The target is a helix-turn-helix protein from Burkholderiales.

Target sequence: MKERPSPRKGSPSAESKRHFAGTDNPRHLRIINALQVRPRPREDVDRISGASNGPELIAELRRRGLDVPCSRTPCIDKDGFEVLRGIYHLTDSDKARLCAWLARRAKGGRP

Starting minibinder sequence: MSEFEKYLDETGYKFMKKFPEIIEVFGIKEAEKIRKKYYEIHLFLYEKIKDLEIAKEVLKEVNEFIDELIKEKKQ

Structure prediction before any mutation:
Amino acid sequence: MKERPSPRKGSPSAESKRHFAGTDNPRHLRIINALQVRPRPREDVDRISGASNGPELIAELRRRGLDVPCSRTPCIDKDGFEVLRGIYHLTDSDKARLCAWLARRAKGGRP
Amino acid sequence: MSEFEKYLDETGYKFMKKFPEIIEVFGIKEAEKIRKKYYEIHLFLYEKIKDLEIAKEVLKEVNEFIDELIKEKKQ
């Protein structure tokens, strides 16, 4: 019998982390769409979410199985100060998990 | 947010909602190729064209083409 890692096959944590659990939240869906087009600074995510909720919505997406990394990039703010600006993006793995979720949706819950 | 950006966001959202049908019709491998190209076109419009009327014309043609392919495949 070949040895197979148990954590990869039976772990609930691996399932929640390695696939996207999905969402019906319109704000999640708008953020996902926006990130599929291009990376977005935090200000775009906040605008899409309604001002002060963007990071929480990203955290919710991460809890549901996306990575959505945030790269920190130097920039000049509107007051002329140099700050680090968060830029969110979807990894290739994120895009694959989204695609798999949408495929499951097509089979089990077509609109 | 400009009308141009708003239009791109709305058409991208509509495509995302349609993507399960695209997967069902073409299979996941071909659907992924369609998705990549669709978002590449969006990015090109956003970065290089920056013109609402051109974006409308281009995306209307792209969306109509996809709809034609779906219709033909279902026949």

All structures and effects on binding described here are computed, not measured.

## Trial 1: Ile28 and Leu43

With tryptophan in place of both Ile28 and Leu43 in its second helix, the design is expected to be a weaker binder. Originally, Ile28 only grazes target Cys99 and Ala103, as Leu43 does Val37 and Arg38. The variant cannot be placed reliably on the target, possibly because the rings are too bulky, and the starting design stays.

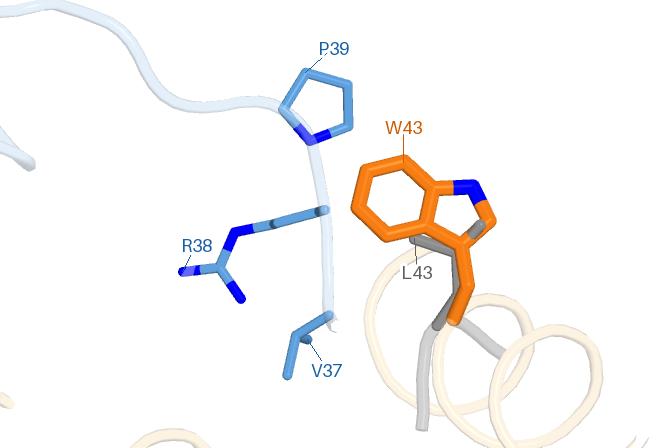
Tryptophan (orange) in place of binder Leu43 (gray), with target Val37, Arg38 and Pro39 (blue). In every panel, a dashed line is a polar contact in that particular model; the description keeps to bonds found in a majority of the models.

## Trial 2: Glu24 and Glu64

The binder receives aspartate in place of Glu24 and lysine in place of Glu64, and the predicted effect is positive. Neither glutamate has a consistent target contact. Asp24, in the first helix, now brushes target Ala106, which binder Ile23 also gains as a partner, while Lys64 in the third helix remains unengaged. Closer packing may explain the gain, but neither change is isolated. Both are carried forward.

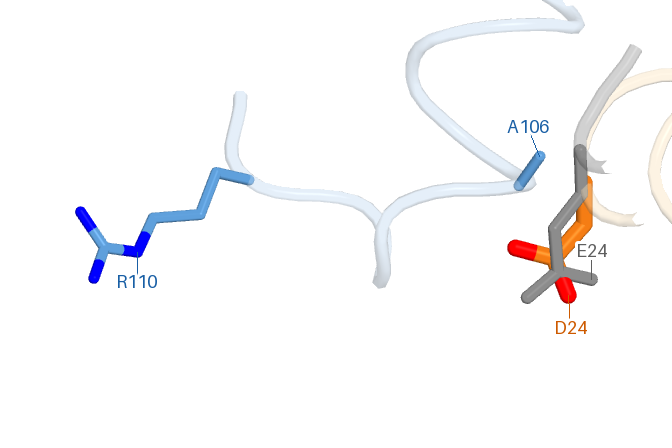
Aspartate in place of binder Glu24, with target Ala106 and Arg110.

## Trial 3: Ile23 and Glu32

Leucine in place of Ile23 and aspartate in place of Glu32 are expected to give a weaker binder. Leu23 keeps target Leu102 and Ala103 but loses Ala106, while Asp32 still meets Cys99. Elsewhere, binder Tyr13 loses target Leu29 and binder Arg35 loses its hydrogen bond to Gln36. These losses may outweigh the gains, which include a salt bridge from binder Asp9 to target Arg38. Neither change is kept.

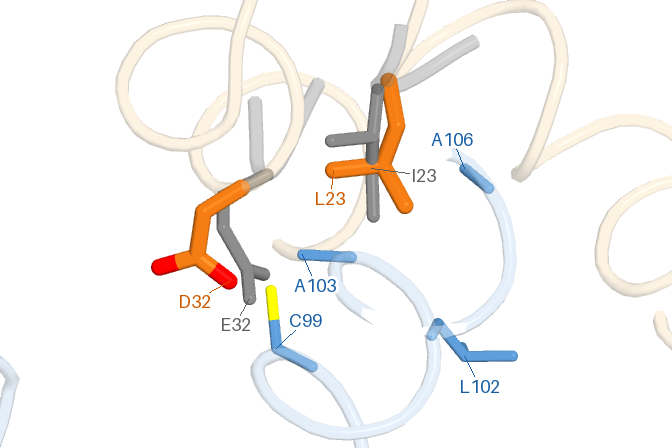
Leucine and aspartate in place of binder Ile23 and Glu32, with target Cys99, Leu102, Ala103 and Ala106.

## Trial 4: Tyr13 and Tyr46

For glutamate in place of binder Tyr13 and isoleucine in place of Tyr46, the predicted effect is strongly negative. Position 13 keeps its backbone hydrogen bond to target Asn33 but now lies against that residue instead of Leu29 and Arg30. Ile46 still touches target Arg38 but lacks tyrosine's hydrogen bond. Either loss could matter, and both tyrosines stay.

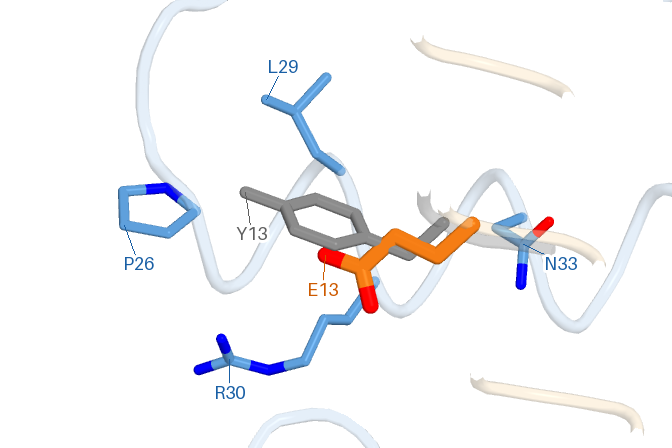
Glutamate in place of binder Tyr13, with target Pro26, Leu29, Arg30 and Asn33.

## Trial 5: Met16 and Phe19

A variant with phenylalanine in place of Met16 and tyrosine in place of Phe19 is expected to be a much weaker binder and is set aside. In the best design so far, Met16 rests against target Leu29, Ile32 and Asn33, and Phe19 against Leu102. The variant has no dependable modelled position, so contacts cannot explain the result.

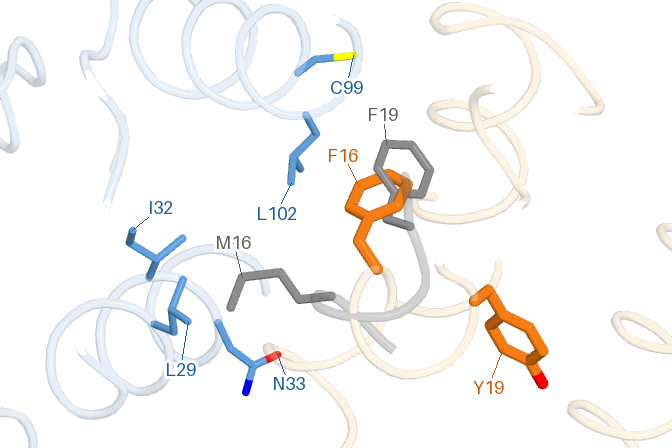
Phenylalanine and tyrosine in place of binder Met16 and Phe19, overlaid on the earlier design's pose, with target Leu29, Ile32, Asn33, Cys99 and Leu102.

## Trial 6: Met16

Phenylalanine in place of Met16, on its own, is expected to give a stronger binder. The ring keeps methionine's contacts with target Leu29, Ile32 and Asn33 and also reaches Leu102, while binder Tyr39 gains a hydrogen bond to Asn33. The larger hydrophobic side chain probably fills the space between target helices more fully. Phe16 is carried forward.

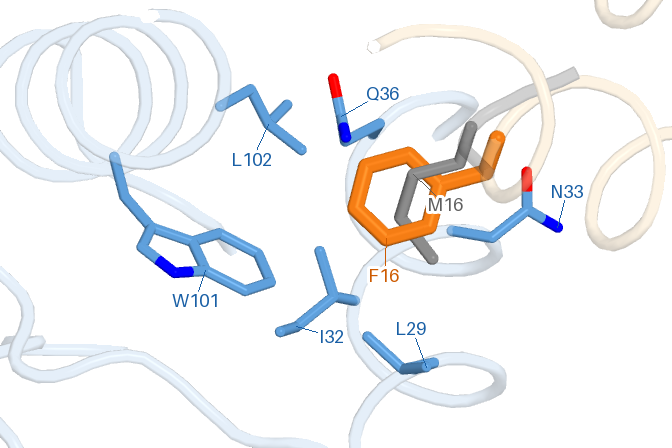
Phenylalanine in place of binder Met16, with target Leu29, Ile32, Asn33, Gln36, Trp101 and Leu102.

## Trial 7: Phe19 and Pro20

Glutamate in place of binder Phe19 and aspartate in place of Pro20 have a strongly negative predicted effect. Glu19 still meets target Leu102, while position 20 trades its contact with Ala106 for a salt bridge to Arg105. The binder shifts and, despite some new contacts, loses those with target Leu29, Arg30 and Arg47 made by Tyr13, Glu10 and Met1, respectively. Charges probably suit this nonpolar patch poorly, and both changes are dropped.

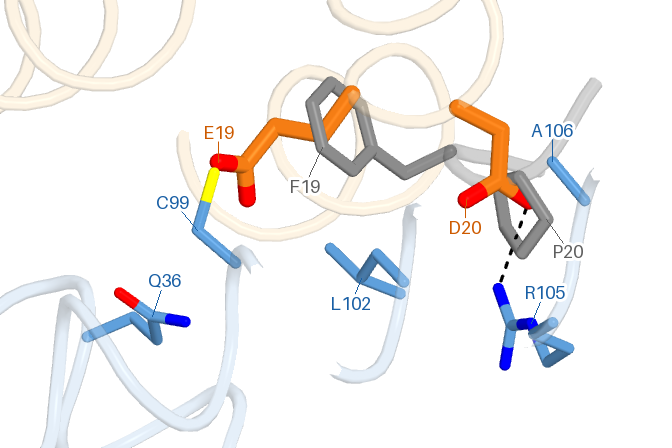
Glutamate and aspartate in place of binder Phe19 and Pro20, with target Gln36, Cys99, Leu102, Arg105 and Ala106.

## Trial 8: Gly12

With glutamine in place of Gly12, the design is expected to be a much weaker binder. Glycine lightly touches target Asn33, whereas glutamine presses against Val37. Binder His42 loses its own contact with Val37, and binder Glu10 its salt bridge to Arg30. Having no side chain here may let the first helix sit close to the target, and Gly12 stays.

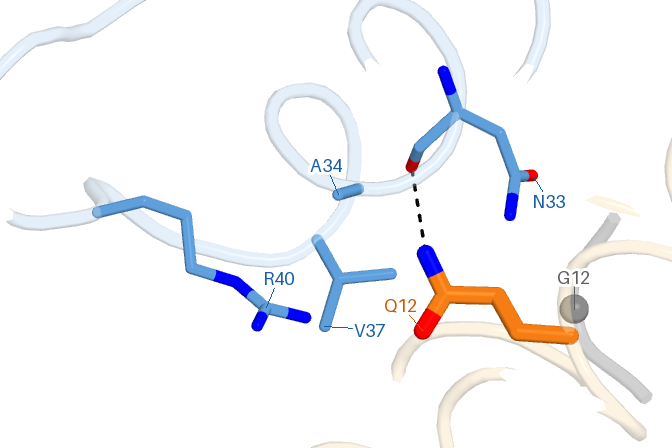
Glutamine in place of binder Gly12, with target Asn33, Ala34, Val37 and Arg40.

## Trial 9: Asp9 and Tyr13

The binder takes proline in place of Asp9 and arginine in place of Tyr13, with a strongly negative predicted effect. Asp9 ordinarily forms a salt bridge with target Arg40, and Tyr13 covers Leu29 and Arg30. No reliable complex emerges for the variant, which is discarded. Proline may distort the helix, and arginine may be repelled by target Arg30.

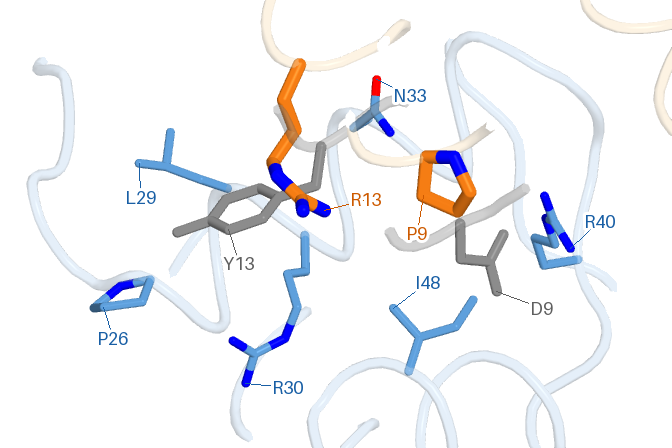
Proline and arginine in place of binder Asp9 and Tyr13, with target Pro26, Leu29, Arg30, Asn33, Arg40 and Ile48.

## Trial 10: Phe16

Valine in place of Phe16 is expected to make a much weaker binder. It retains target Leu29 and Asn33 but loses Ile32 and Leu102, and the hydrogen bond from binder Tyr39 to Asn33 disappears. Together with the methionine result, this suggests that hydrophobic reach matters here. Phe16 remains.

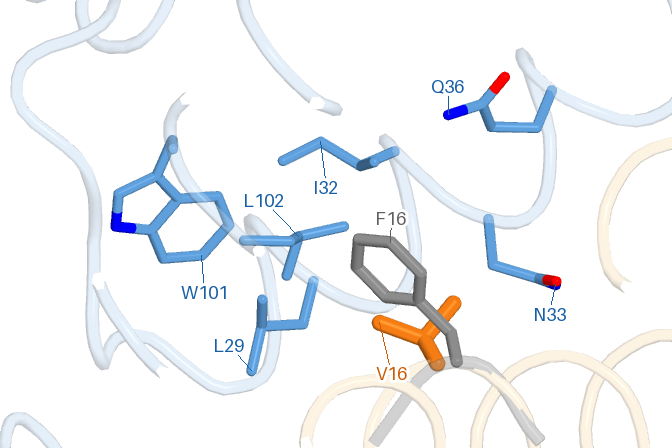
Valine in place of binder Phe16, with target Leu29, Ile32, Asn33, Gln36, Trp101 and Leu102.

## Trial 11: Tyr39 and Tyr46

With phenylalanine in place of binder Tyr39 and arginine in place of Tyr46, the predicted effect is strongly negative. In the best design so far, Tyr39 hydrogen-bonds to target Asn33 and lies on Gln36 and Val37, while Tyr46 lies on Arg38. The variant's placement is uncertain, though repulsion between Arg46 and target Arg38 is plausible. Neither change is kept.

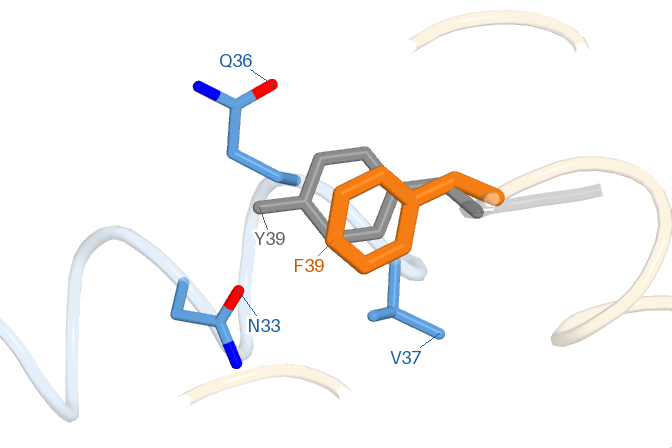
Phenylalanine in place of binder Tyr39, with target Asn33, Gln36 and Val37.

## Trial 12: His42

Valine in place of binder His42 leaves predicted binding about the same. Both side chains contact target Val37, suggesting a tolerant position. Binder Tyr39 gains a hydrogen bond to target Gln36 and binder Leu43 a contact with Val37, without evident benefit. The change is not adopted.

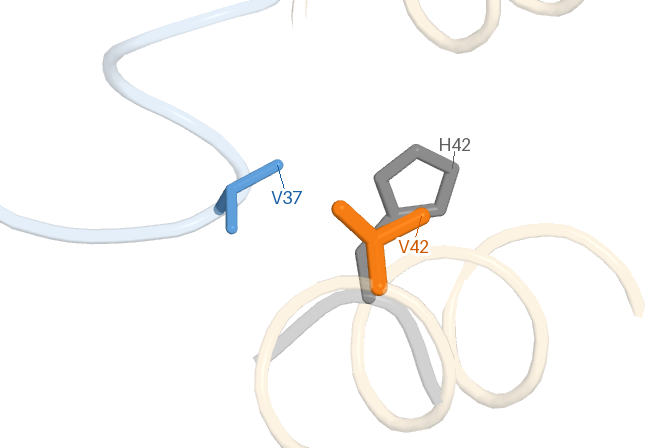
Valine in place of binder His42, with target Val37.

## Trial 13: Tyr39 and Leu59

Phenylalanine in place of both binder Tyr39 and Leu59 has a roughly neutral predicted effect and is not retained. Position 59 makes no lasting target contact either way. Phe39 loses the hydrogen bond to target Asn33 but still covers Gln36 and Val37, so the ring may matter more than the hydroxyl. This also points to Arg46 as the likelier problem in trial 11.

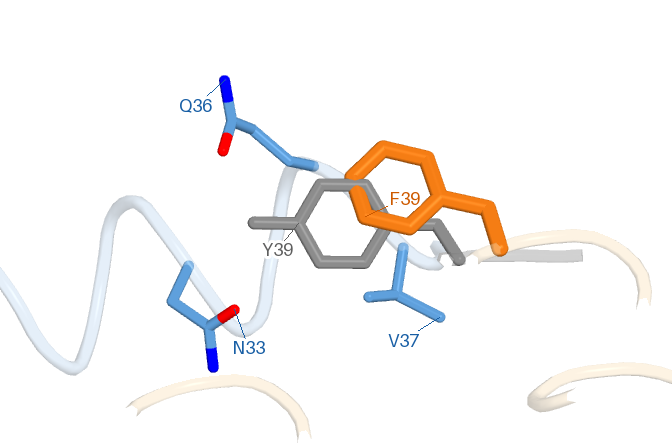
Phenylalanine in place of binder Tyr39, with target Asn33, Gln36 and Val37.

## Trial 14: Arg35 and His42

With lysine in place of Arg35 and asparagine in place of His42, the design is expected to be a stronger binder. Lys35 preserves the hydrogen bond to target Gln36, and Asn42 the contact with Val37. Gln36 also gains a contact with binder Phe16 and a hydrogen bond from Tyr39, while binder Tyr13 forms a backbone hydrogen bond to target Asn33. The smaller side chains may let their neighbours settle more closely. Both changes are carried forward, their separate contributions unknown.

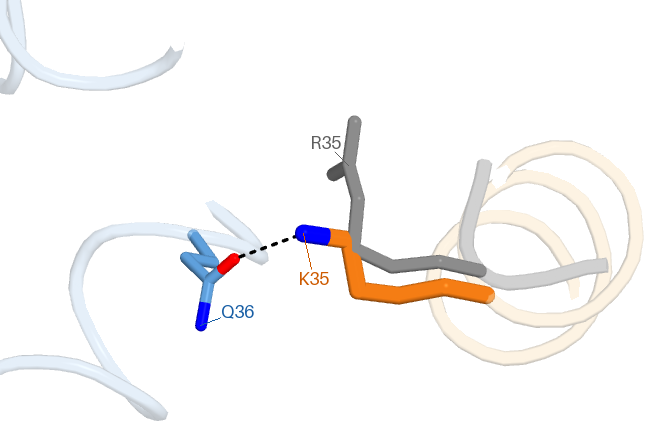
Lysine in place of binder Arg35, with target Gln36.

## Trial 15: Phe19

Tyrosine in place of binder Phe19 leaves expected binding essentially unchanged. Either ring rests on target Leu102, although binder Phe16 loses its contact with Gln36. The Phe16 and Tyr19 pairing from trial 5 is thus tolerated here, a difference the contacts do not explain. Phe19 stays.

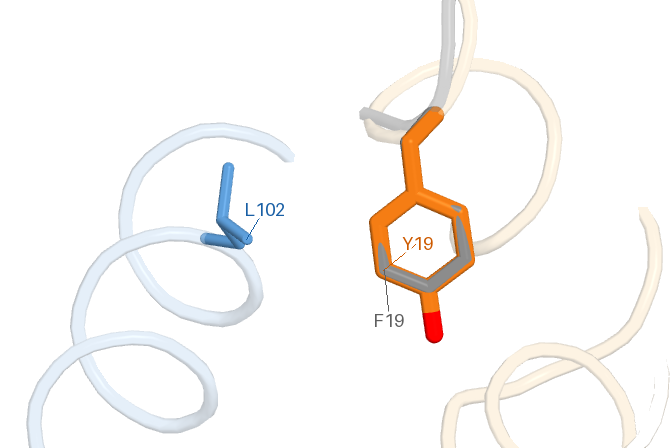
Tyrosine in place of binder Phe19, with target Leu102.

## Trial 16: Phe19 and Phe26

Combining tyrosine in place of binder Phe19 with leucine in place of Phe26 has a strongly negative predicted effect. Beforehand, Phe19 contacts target Leu102 and Phe26 has no consistent target partner; afterwards, no trustworthy arrangement emerges. Since Tyr19 alone is tolerated, Leu26 or the combination is implicated, perhaps through the binder's own fold. Both changes are dropped.

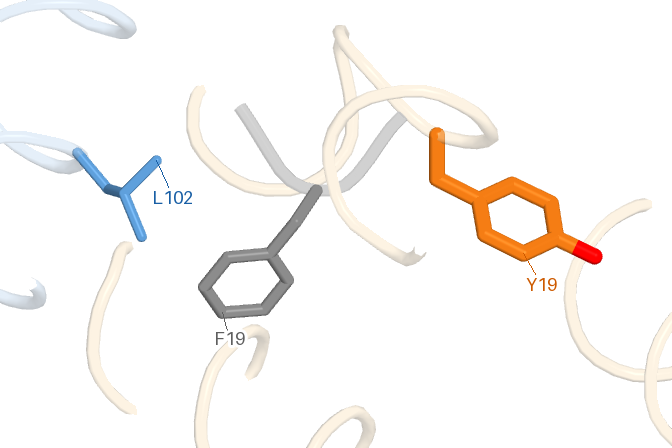
Tyrosine in place of binder Phe19, overlaid on the earlier design's pose, with target Leu102.

## Final design and target preferences

The best design overall comes from trial 14: MSEFEKYLDETGYKFFKKFPEIIDVFGIKEAEKIKKKYYEINLFLYEKIKDLEIAKEVLKEVNKFIDELIKEKKQ

It carries Phe16, Asp24, Lys35, Asn42 and Lys64, has a confidently modelled interface, and is expected to be a much stronger binder than the starting design.

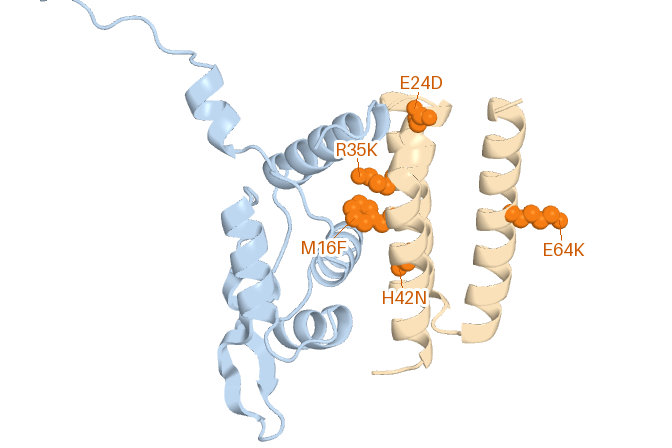
The final complex, with the target pale blue, the binder pale orange and side chains that differ from the start as orange spheres.

The predictions favor a large hydrophobic side chain at binder position 16, spanning target Leu29, Ile32 and Leu102, and glycine over glutamine at position 12. Single changes support both preferences. Mostly from paired changes, they also favor tyrosine at 13 against target Leu29 and Arg30, and an aromatic ring at 19 with nonpolar Pro20 and Ile23 over target Leu102, Ala103 and Ala106. Acidic residues at 9 and 10 pair with target Arg40 and Arg30.

On the binder's second helix, they favor a ring at 39 over target Gln36 and Val37, tyrosine at 46 against Arg38, and a hydrogen-bonding lysine at 35 together with asparagine at the tolerant position 42. They argue against shrinking position 16 and, less directly, against charges at 13, 19, 20 or 46, proline at 9, paired tryptophans at 28 and 43, and replacing Phe26.